# A nanobody against a Bdellovibrionales acylphosphatase

The starting design was a nanobody seated on two helices of an acylphosphatase from Bdellovibrionales. All structures and binding outcomes here were computed, not measured.

Target sequence: MSLVLRHYLISGRVQGVGYRAFSQEQAESLGLKGWVRNLNSGEVEILAEGSPFALQEFEKALKEGPASSQVDGLKFVDLSDPMELSGFEVIENGEEPWRKDSFV

Starting nanobody, numbered sequentially rather than by an antibody scheme: EVQLVESGGGLVQPGGSLRLSCVGSGRTLSDYIVGWYRQAPGQEPEFLARIITSGRTFYADSVKGRFTISRDLAKSTVYLQMDYLKPEDTAVYYCNALAVYEEDQAWGQGTQVTVSS

Here is the predicted structure of the unmutated complex.
């Protein structure tokens, strides 16, 4: 079993409520690599790479979110290509979702 | 493969303290994220605390301020100090070790903690 690269879109009241900082802290605690950003749509977007167990724990935390948030939806796809990621960073806002590959 | 053994559980009165130990073998714990979880009968497992490879610590809100995770890498041991225990803390406590860049993960067999008069 290899590491999994997973792309997330989170909807709800998730911007302006500390969700990105919360996501970074959770990801760091699980050894995940990747990034989180806000999208112009109002969603939060995450790219995360790690073990299946770490990603499951991450998703439990993401569905709950920080106290002032309300998560209405969490969608993800697994990506086939490995990436050279280091650390887990909050990055600049995006206009449209990051490129998605076919399911593997 | 890393192998984990928990100890330190037992019966304690409300307001009391316990320190749980999680001893690792087979591999050094310095390359692992180690966490504590608990499960009460009929409930889903609950994350409590985690210490990552750098030594930074993370806690669930439910135990922040009462529980403290620490480690002694020379002894290959991670601890959970539990203070101000309540009957609601009664559960089987498990440690978990997760390798960041390998498919190596382990759970201990658990140690029972019972908080009761």
């Amino acid at each position: 079993m290899s590491l999994v690269l997973r792309h997330y879109l989170i909807s709800g009241r998730v911007q302006g409520v500390g969700y990105r900082a919360f996501s970074q802290e959770q990801a760091e605690s699980l050894g995940l690599k990747g990034w989180v950003r806000n999208l112009n749509s109002g969603e939060v977007e995450i790219l995360a790479e790690g073990s299946p167990f770490a990603l499951q724990e991450f998703e439990k935390a993401l569905k709950e979110g920080p106290a002032s948030s309300q998560v209405d939806g969490l969608k993800f796809v697994d990506l086939s290509d490995p990436m050279e990621l280091s650390g887990f960073e909050v990055i600049e806002n995006g206009e449209e979702p990051w490129r998605k590959d076919s399911f593997v | 493969e890393v192998q984990l053994v928990e100890s330190g559980g037992g019966l304690v009165q409300p307001g009391g303290s316990l320190r749980l130990s999680c001893v690792g073998s087979g591999r050094t714990l310095s390359d692992y994220i180690v966490g504590w979880y608990r499960q009460a009968p009929g409930q889903e497992p609950e994350f409590l605390a985690r210490i990552i490879t750098s030594g930074r610590t993370f806690y669930a809100d439910s135990v922040k301020g009462r529980f403290t995770i620490s480690r002694d890498l020379a002894k290959s041991t991670v601890y959970l100090q539990m203070d101000y225990l309540k009957p609601e803390d009664t559960a089987v406590y498990y440690c978990n070790a997760l390798a960041v860049y390998e498919e190596d993960q382990a759970w201990g067999q658990g140690t029972q903690v019972t908080v009761s008069s």

On one helix, the binder's Arg50 hydrogen-bonded to target Ser29, Arg56 formed a salt bridge with Glu28, Phe58 lay against Glu25 and Ser29, and Ile33 touched Leu30. On the other, target Phe53 sat among the binder's Tyr37, Asn96, Gln105 and Trp107. CDR3 also reached the target's N-terminus.

Each variant was made from the template, the best design so far, and compared with it. Replacements are all in the binder.

## The Ser29 and Leu30 face

A first look at I33W+L98Y suggested weaker predicted binding. Ile33 in CDR1 had rested on target Leu30, while Leu98 in CDR3 grazed Leu30 and Phe53. The variant could not be placed reliably, perhaps because two larger rings crowded the same area.

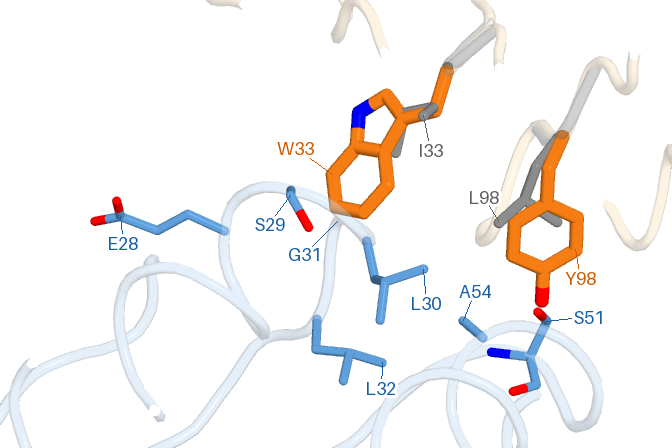
I33W+L98Y overlaid on the template's pose near target Ser29, Leu30 and Ala54, with old side chains gray, new ones orange and target residues blue. Only one of the repeated predictions is pictured each time, with dashes for its possible hydrogen bonds; some don't hold up in repeat predictions, and the text doesn't count them.

F58G was a probable impairment to predicted binding. Glycine removed the CDR2 ring covering target Glu25 and Ser29, and no dependable pose remained. That ring likely helped seat the binder on the helix.

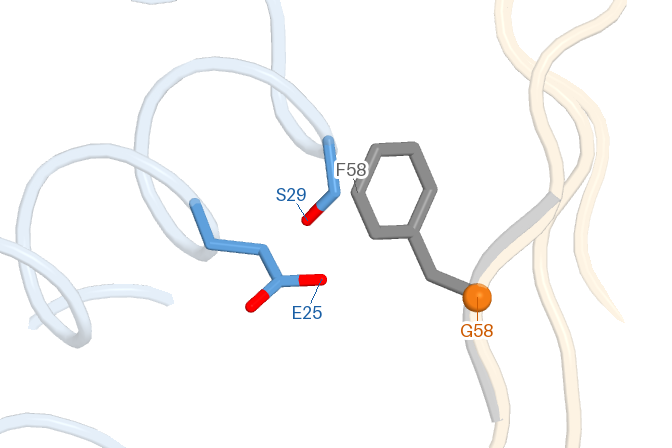
F58G overlaid on the template's pose, with target Glu25 and Ser29.

## The target's N-terminus

With E103Q, the binder was predicted to rank above the template, and it became the new template. Glu103 in CDR3 had hydrogen-bonded to the backbone of target Met1 and Ser2, whereas the neutral glutamine rested against Ser2 and Pro52. Those hydrogen bonds were apparently dispensable, though the contacts did not explain the gain.

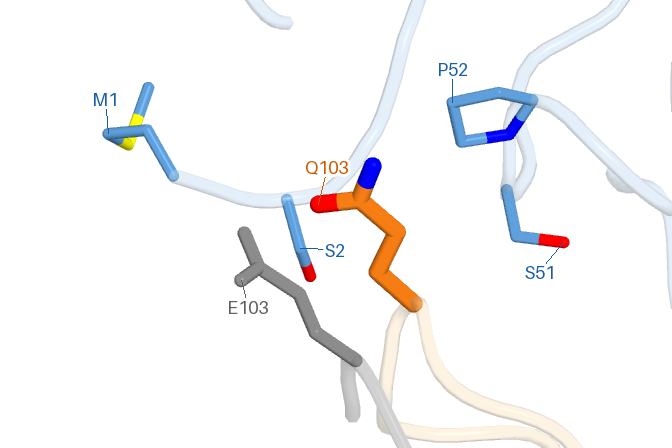
E103Q beside target Met1, Ser2 and Pro52.

## CDR2 and the acidic helix

Against the template, R50E+F58I was predicted to be far weaker. Arg50 had bonded to target Ser29 and leaned on Leu30, and Phe58 had covered Glu25 and Ser29. No reliable pose emerged. A negative charge near target Glu25 and Glu57 could have been responsible, as could the missing ring.

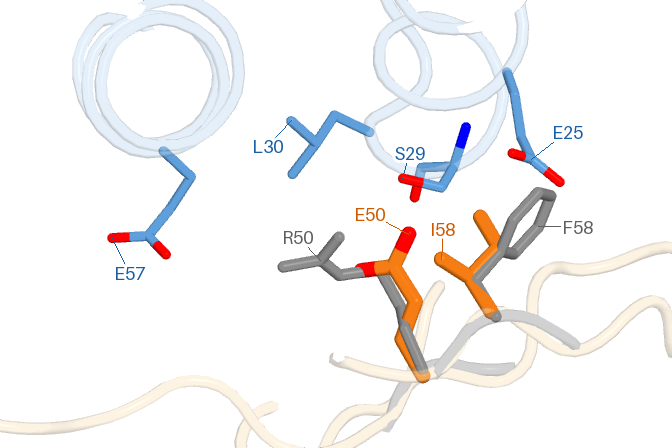
R50E+F58I overlaid on the template's pose, with target Glu25, Ser29, Leu30 and Glu57.

Per the model, R56E+F58Y probably impaired recognition. Tyr58 kept the ring's contacts with target Glu25 and Ser29, but Glu56 lost the salt bridge to Glu28 and found no stable partner. Charge reversal was the likelier cause, although it was not tested alone.

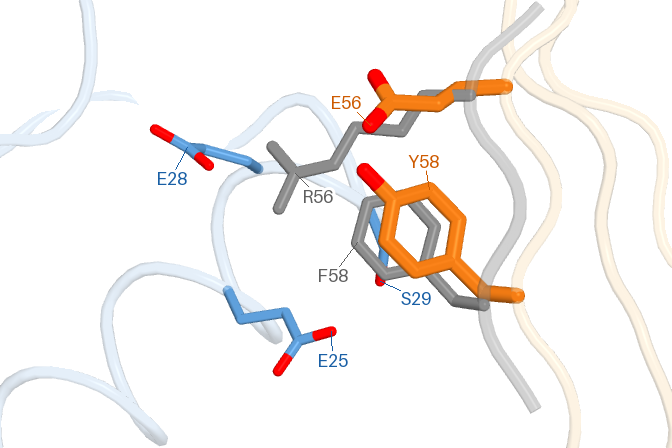
R56E+F58Y beside target Glu25, Glu28 and Ser29.

A binder carrying R56N+E102G was expected to fall far short of the template, and its placement was uncertain. Asparagine lacked the charge to pair with target Glu28. Glu102 had held no lasting contact, but glycine there may have loosened CDR3.

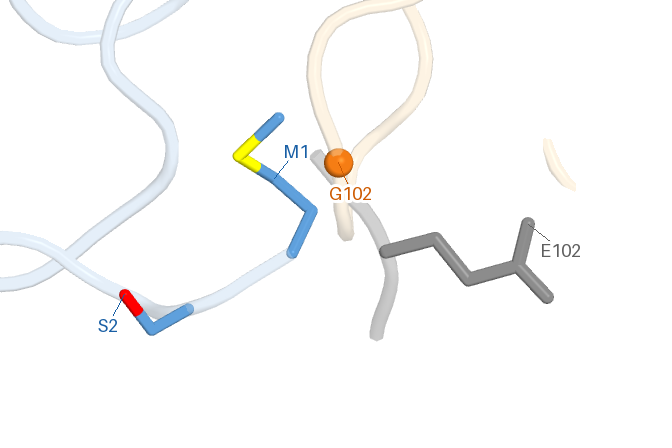
E102G near target Met1 and Ser2.

## CDR3 around Phe53

At first pass, L98F+Q105V seemed to help predicted binding, and both replacements were carried forward. Leu98 had packed on target Phe53, while Phe98 spanned Leu30, Phe53 and Ala54, linking the helices. Val105 kept glutamine's contact with Phe53 using a nonpolar side chain. Elsewhere, the binder's Tyr37 gained a hydrogen bond to Glu57 and Phe58 reached Glu28, while Asn96 left Phe53. Fuller hydrophobic coverage plausibly explained the pair's benefit.

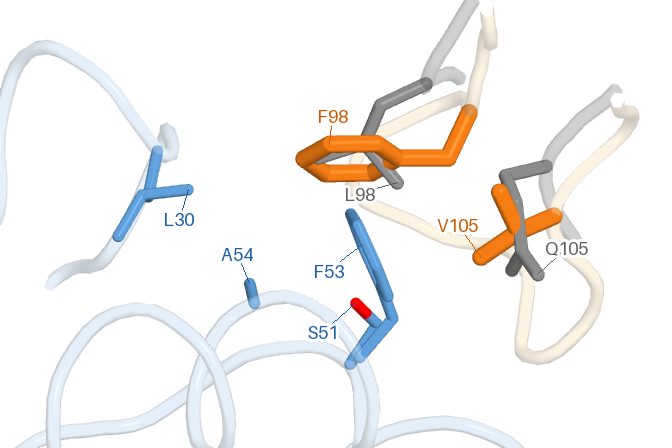
L98F+Q105V with target Leu30, Phe53 and Ala54.

Y101F+V105E came out as a probable large setback in modelled binding. Tyr101 had made a backbone hydrogen bond to target Ser2, but Phe101 had no consistent contact. Glu105 still touched Phe53, putting a charge against a nonpolar ring, probably a poor match. The binder's Asn96 regained Phe53, and Gln103 lost Pro52.

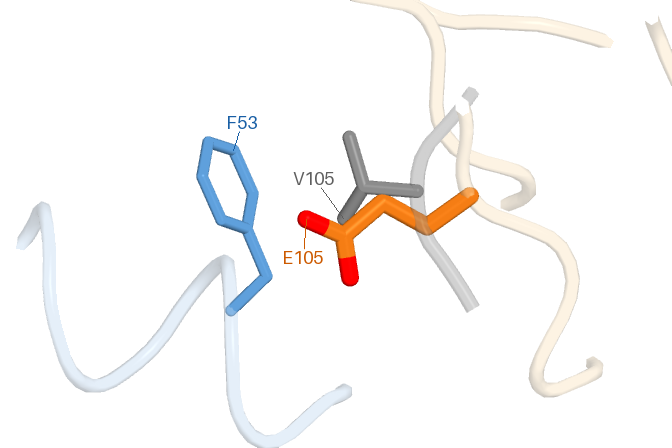
V105E against target Phe53.

With I33L+V105I, the binder likely ranked alongside the template in predicted binding, so the template stayed. Leu33 still met target Leu30 and Ile105 still met Phe53, suggesting that both sites accepted similar aliphatic side chains. The binder's Arg50 lost its Ser29 hydrogen bond and Leu30 contact, and Gln103 left Pro52, at no evident net cost.

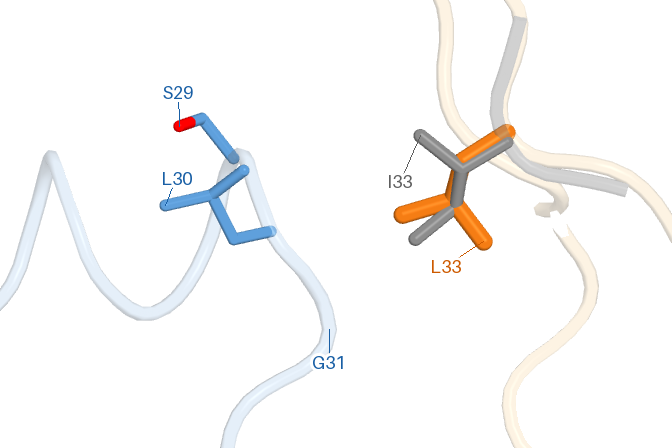
I33L beside target Ser29, Leu30 and Gly31.

## CDR1, CDR2 and the first helix

T53S was predicted to be equivalent to the template and was not kept. Neither threonine nor serine at this CDR2 position engaged the target steadily, so the lost methyl group presumably mattered little.

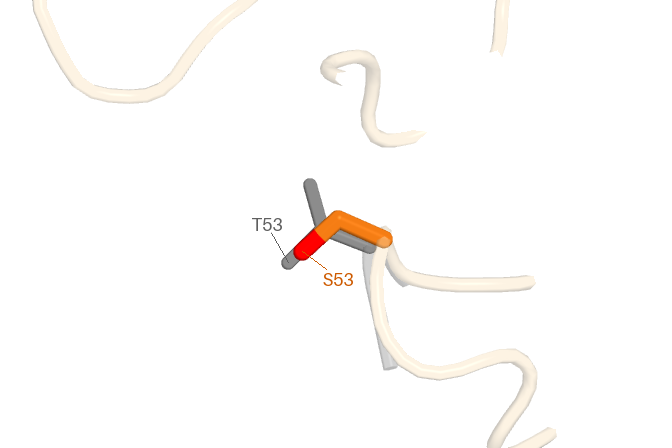
T53S, with no target residue close enough to draw.

In the model, F58W+F98S probably impaired recognition severely, leaving no trustworthy pose. Serine removed the ring spanning target Leu30, Phe53 and Ala54, while tryptophan enlarged the one on Glu25, Glu28 and Ser29. Lost packing, added bulk or both could have been to blame.

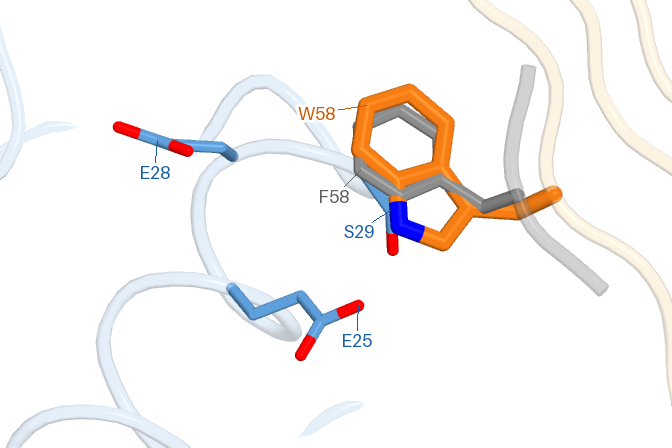
F58W beside target Glu25, Glu28 and Ser29.

With I33T+E102G included, the binder was expected to underperform the template. The smaller, more polar Thr33 gave up target Leu30 and only brushed Ser29. Gly102 lost glutamate's faint contacts with Ser2 and Ser51. The binder's Phe98 also left Ala54 and Gln103 left Pro52, although Asn96 regained Phe53. Thinner hydrophobic packing was one plausible cause.

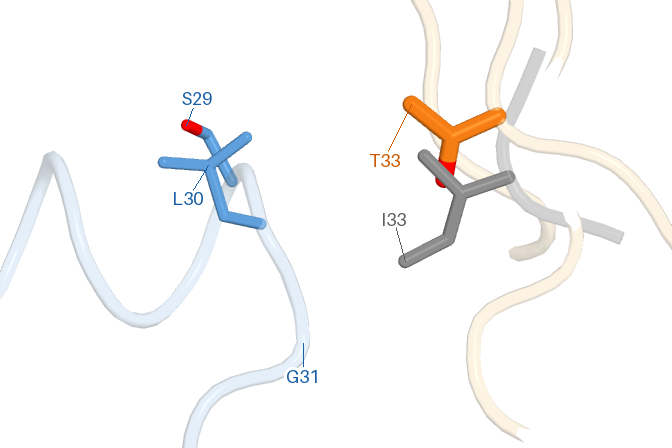
I33T near target Ser29, Leu30 and Gly31.

A quick assessment of F58S+Y101K pointed to much weaker predicted binding, with no settled pose. Serine could hardly cover target Glu25, Glu28 and Ser29 as Phe58 had. Lysine replaced the tyrosine whose backbone had bonded to Ser2, and its share of the loss was unclear.

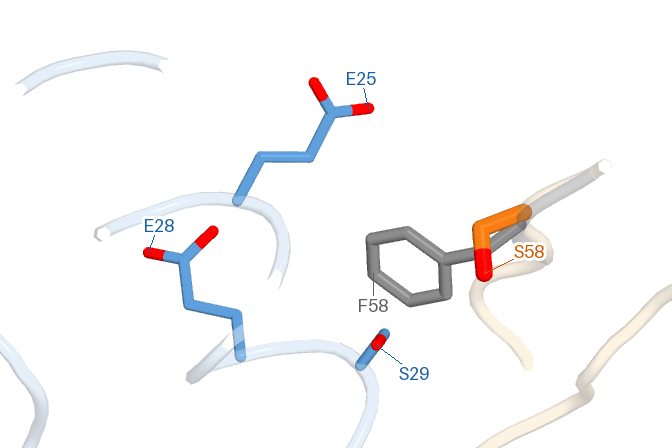
F58S overlaid on the template's pose, with target Glu25, Glu28 and Ser29.

## The CDR3 tip and the target's loops

E102A+Q103D was a probable improvement in predicted binding and became the template. Ala102 skimmed target Ser2 and Ser51 as glutamate had, and also Leu3. Asp103 kept Pro52 but released Ser2, and the binder's Asn96 returned to Phe53. Shorter side chains may have fitted this edge better. Since position 103 was acidic again, charge removal seemed an incomplete explanation for the earlier E103Q gain.

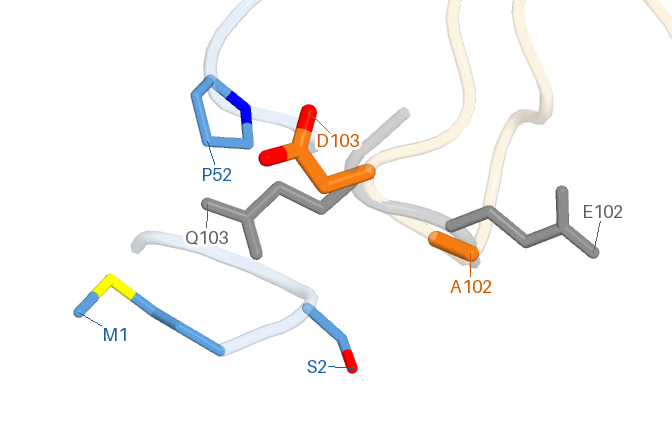
E102A+Q103D near target Met1, Ser2 and Pro52.

With D31S+V100A, the binder was predicted to rank level with the template, and neither replacement was retained. Position 31 in CDR1 had no stable contact either way. Val100 had only grazed target Leu3, Gly31 and Ser51, while Ala100 packed on Gly31 and made a backbone-to-backbone hydrogen bond with Ser51. Asp103's loss of Pro52 may have offset this closer approach.

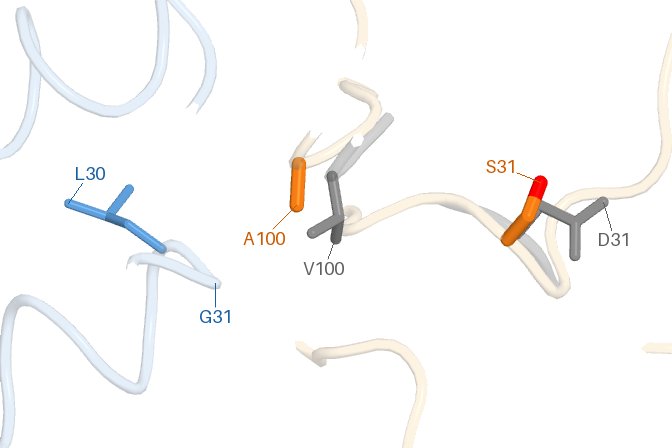
D31S+V100A with target Leu30 and Gly31.

## The CDR2 contacts at Ser29

Compared with the template, R50E+A102M was computed to be much weaker and could not be positioned with confidence. Glutamate replaced the arginine lying on target Ser29 and Leu30, while methionine added bulk near Ser2, Leu3 and Ser51. Both variants containing R50E had fared very poorly, casting suspicion on that replacement.

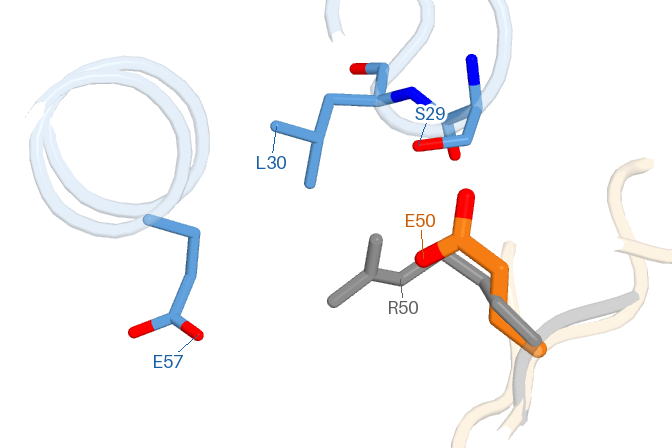
R50E overlaid on the template's pose, with target Ser29, Leu30 and Glu57.

According to the model, R50Y probably damaged recognition greatly. No credible pose survived the loss of the arginine that bonded to target Ser29 and packed on Leu30. This single replacement showed that the position was sensitive even without an added negative charge. Because I33L+V105I had tolerated losing the hydrogen bond, arginine's charge and flexible shape may have mattered more.

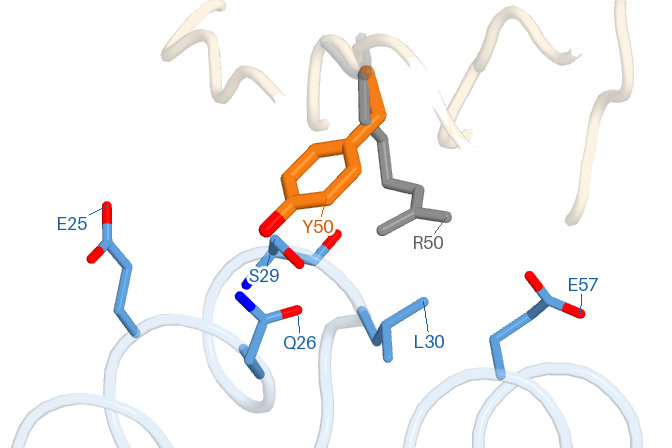
R50Y overlaid on the template's pose, with target Glu25, Ser29, Leu30 and Glu57.

A binder with F58I+Y101F was expected to trail the template badly. Ile58 kept target Glu25 and Ser29 but lost Glu28. Tyr101 had lightly touched Ser2 and Leu3, whereas Phe101 lay against Lys33. These modest shifts did not explain so large a drop, though each replacement had already appeared in another very poor variant.

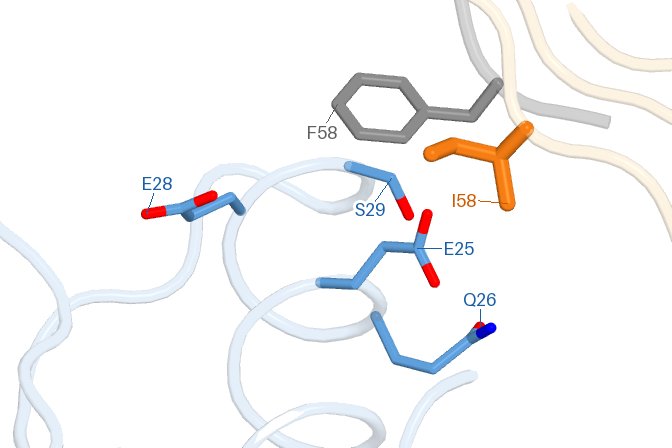
F58I beside target Glu25, Glu28 and Ser29.

## The whole interface

The best design carried L98F+E102A+E103D+Q105V relative to the start, all in CDR3. It was predicted to bind far better than the starting design, with moderate confidence in the modelled interface.

Final sequence: EVQLVESGGGLVQPGGSLRLSCVGSGRTLSDYIVGWYRQAPGQEPEFLARIITSGRTFYADSVKGRFTISRDLAKSTVYLQMDYLKPEDTAVYYCNAFAVYADDVAWGQGTQVTVSS

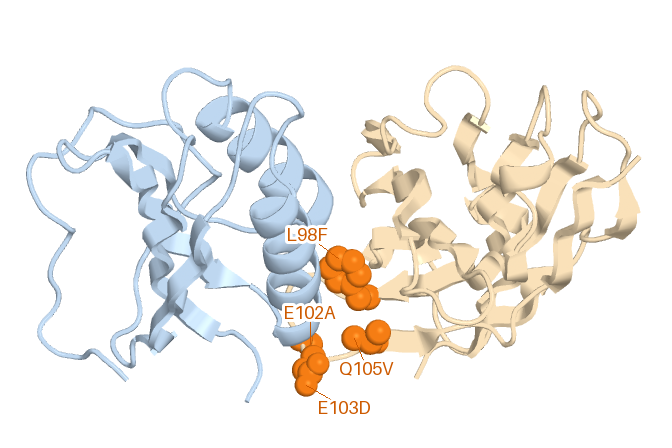
The final complex, with the target pale blue, the binder pale orange and side chains differing from the start as orange spheres.

The predictions favored nonpolar coverage of target Leu30, Phe53 and Ala54: phenylalanine at binder position 98, isoleucine or leucine at 33, and valine or isoleucine at 105. The binder's Asn96 and Trp107 completed the packing on Phe53, and Tyr37 bonded to Glu57. Along the Glu25 to Leu30 helix, they favored arginines at binder positions 50 and 56 and phenylalanine at 58. At the CDR3 tip, they favored keeping Tyr101, followed by alanine and aspartate.

The clearest replacements to avoid were R50Y and F58G, each unfavorable in the predictions on its own. Evidence from paired replacements also argued against glutamate at 50, 56 or 105, asparagine at 56, small polar residues at 33, 58 or 98, larger rings at 33 and 98 together, and glycine at 102.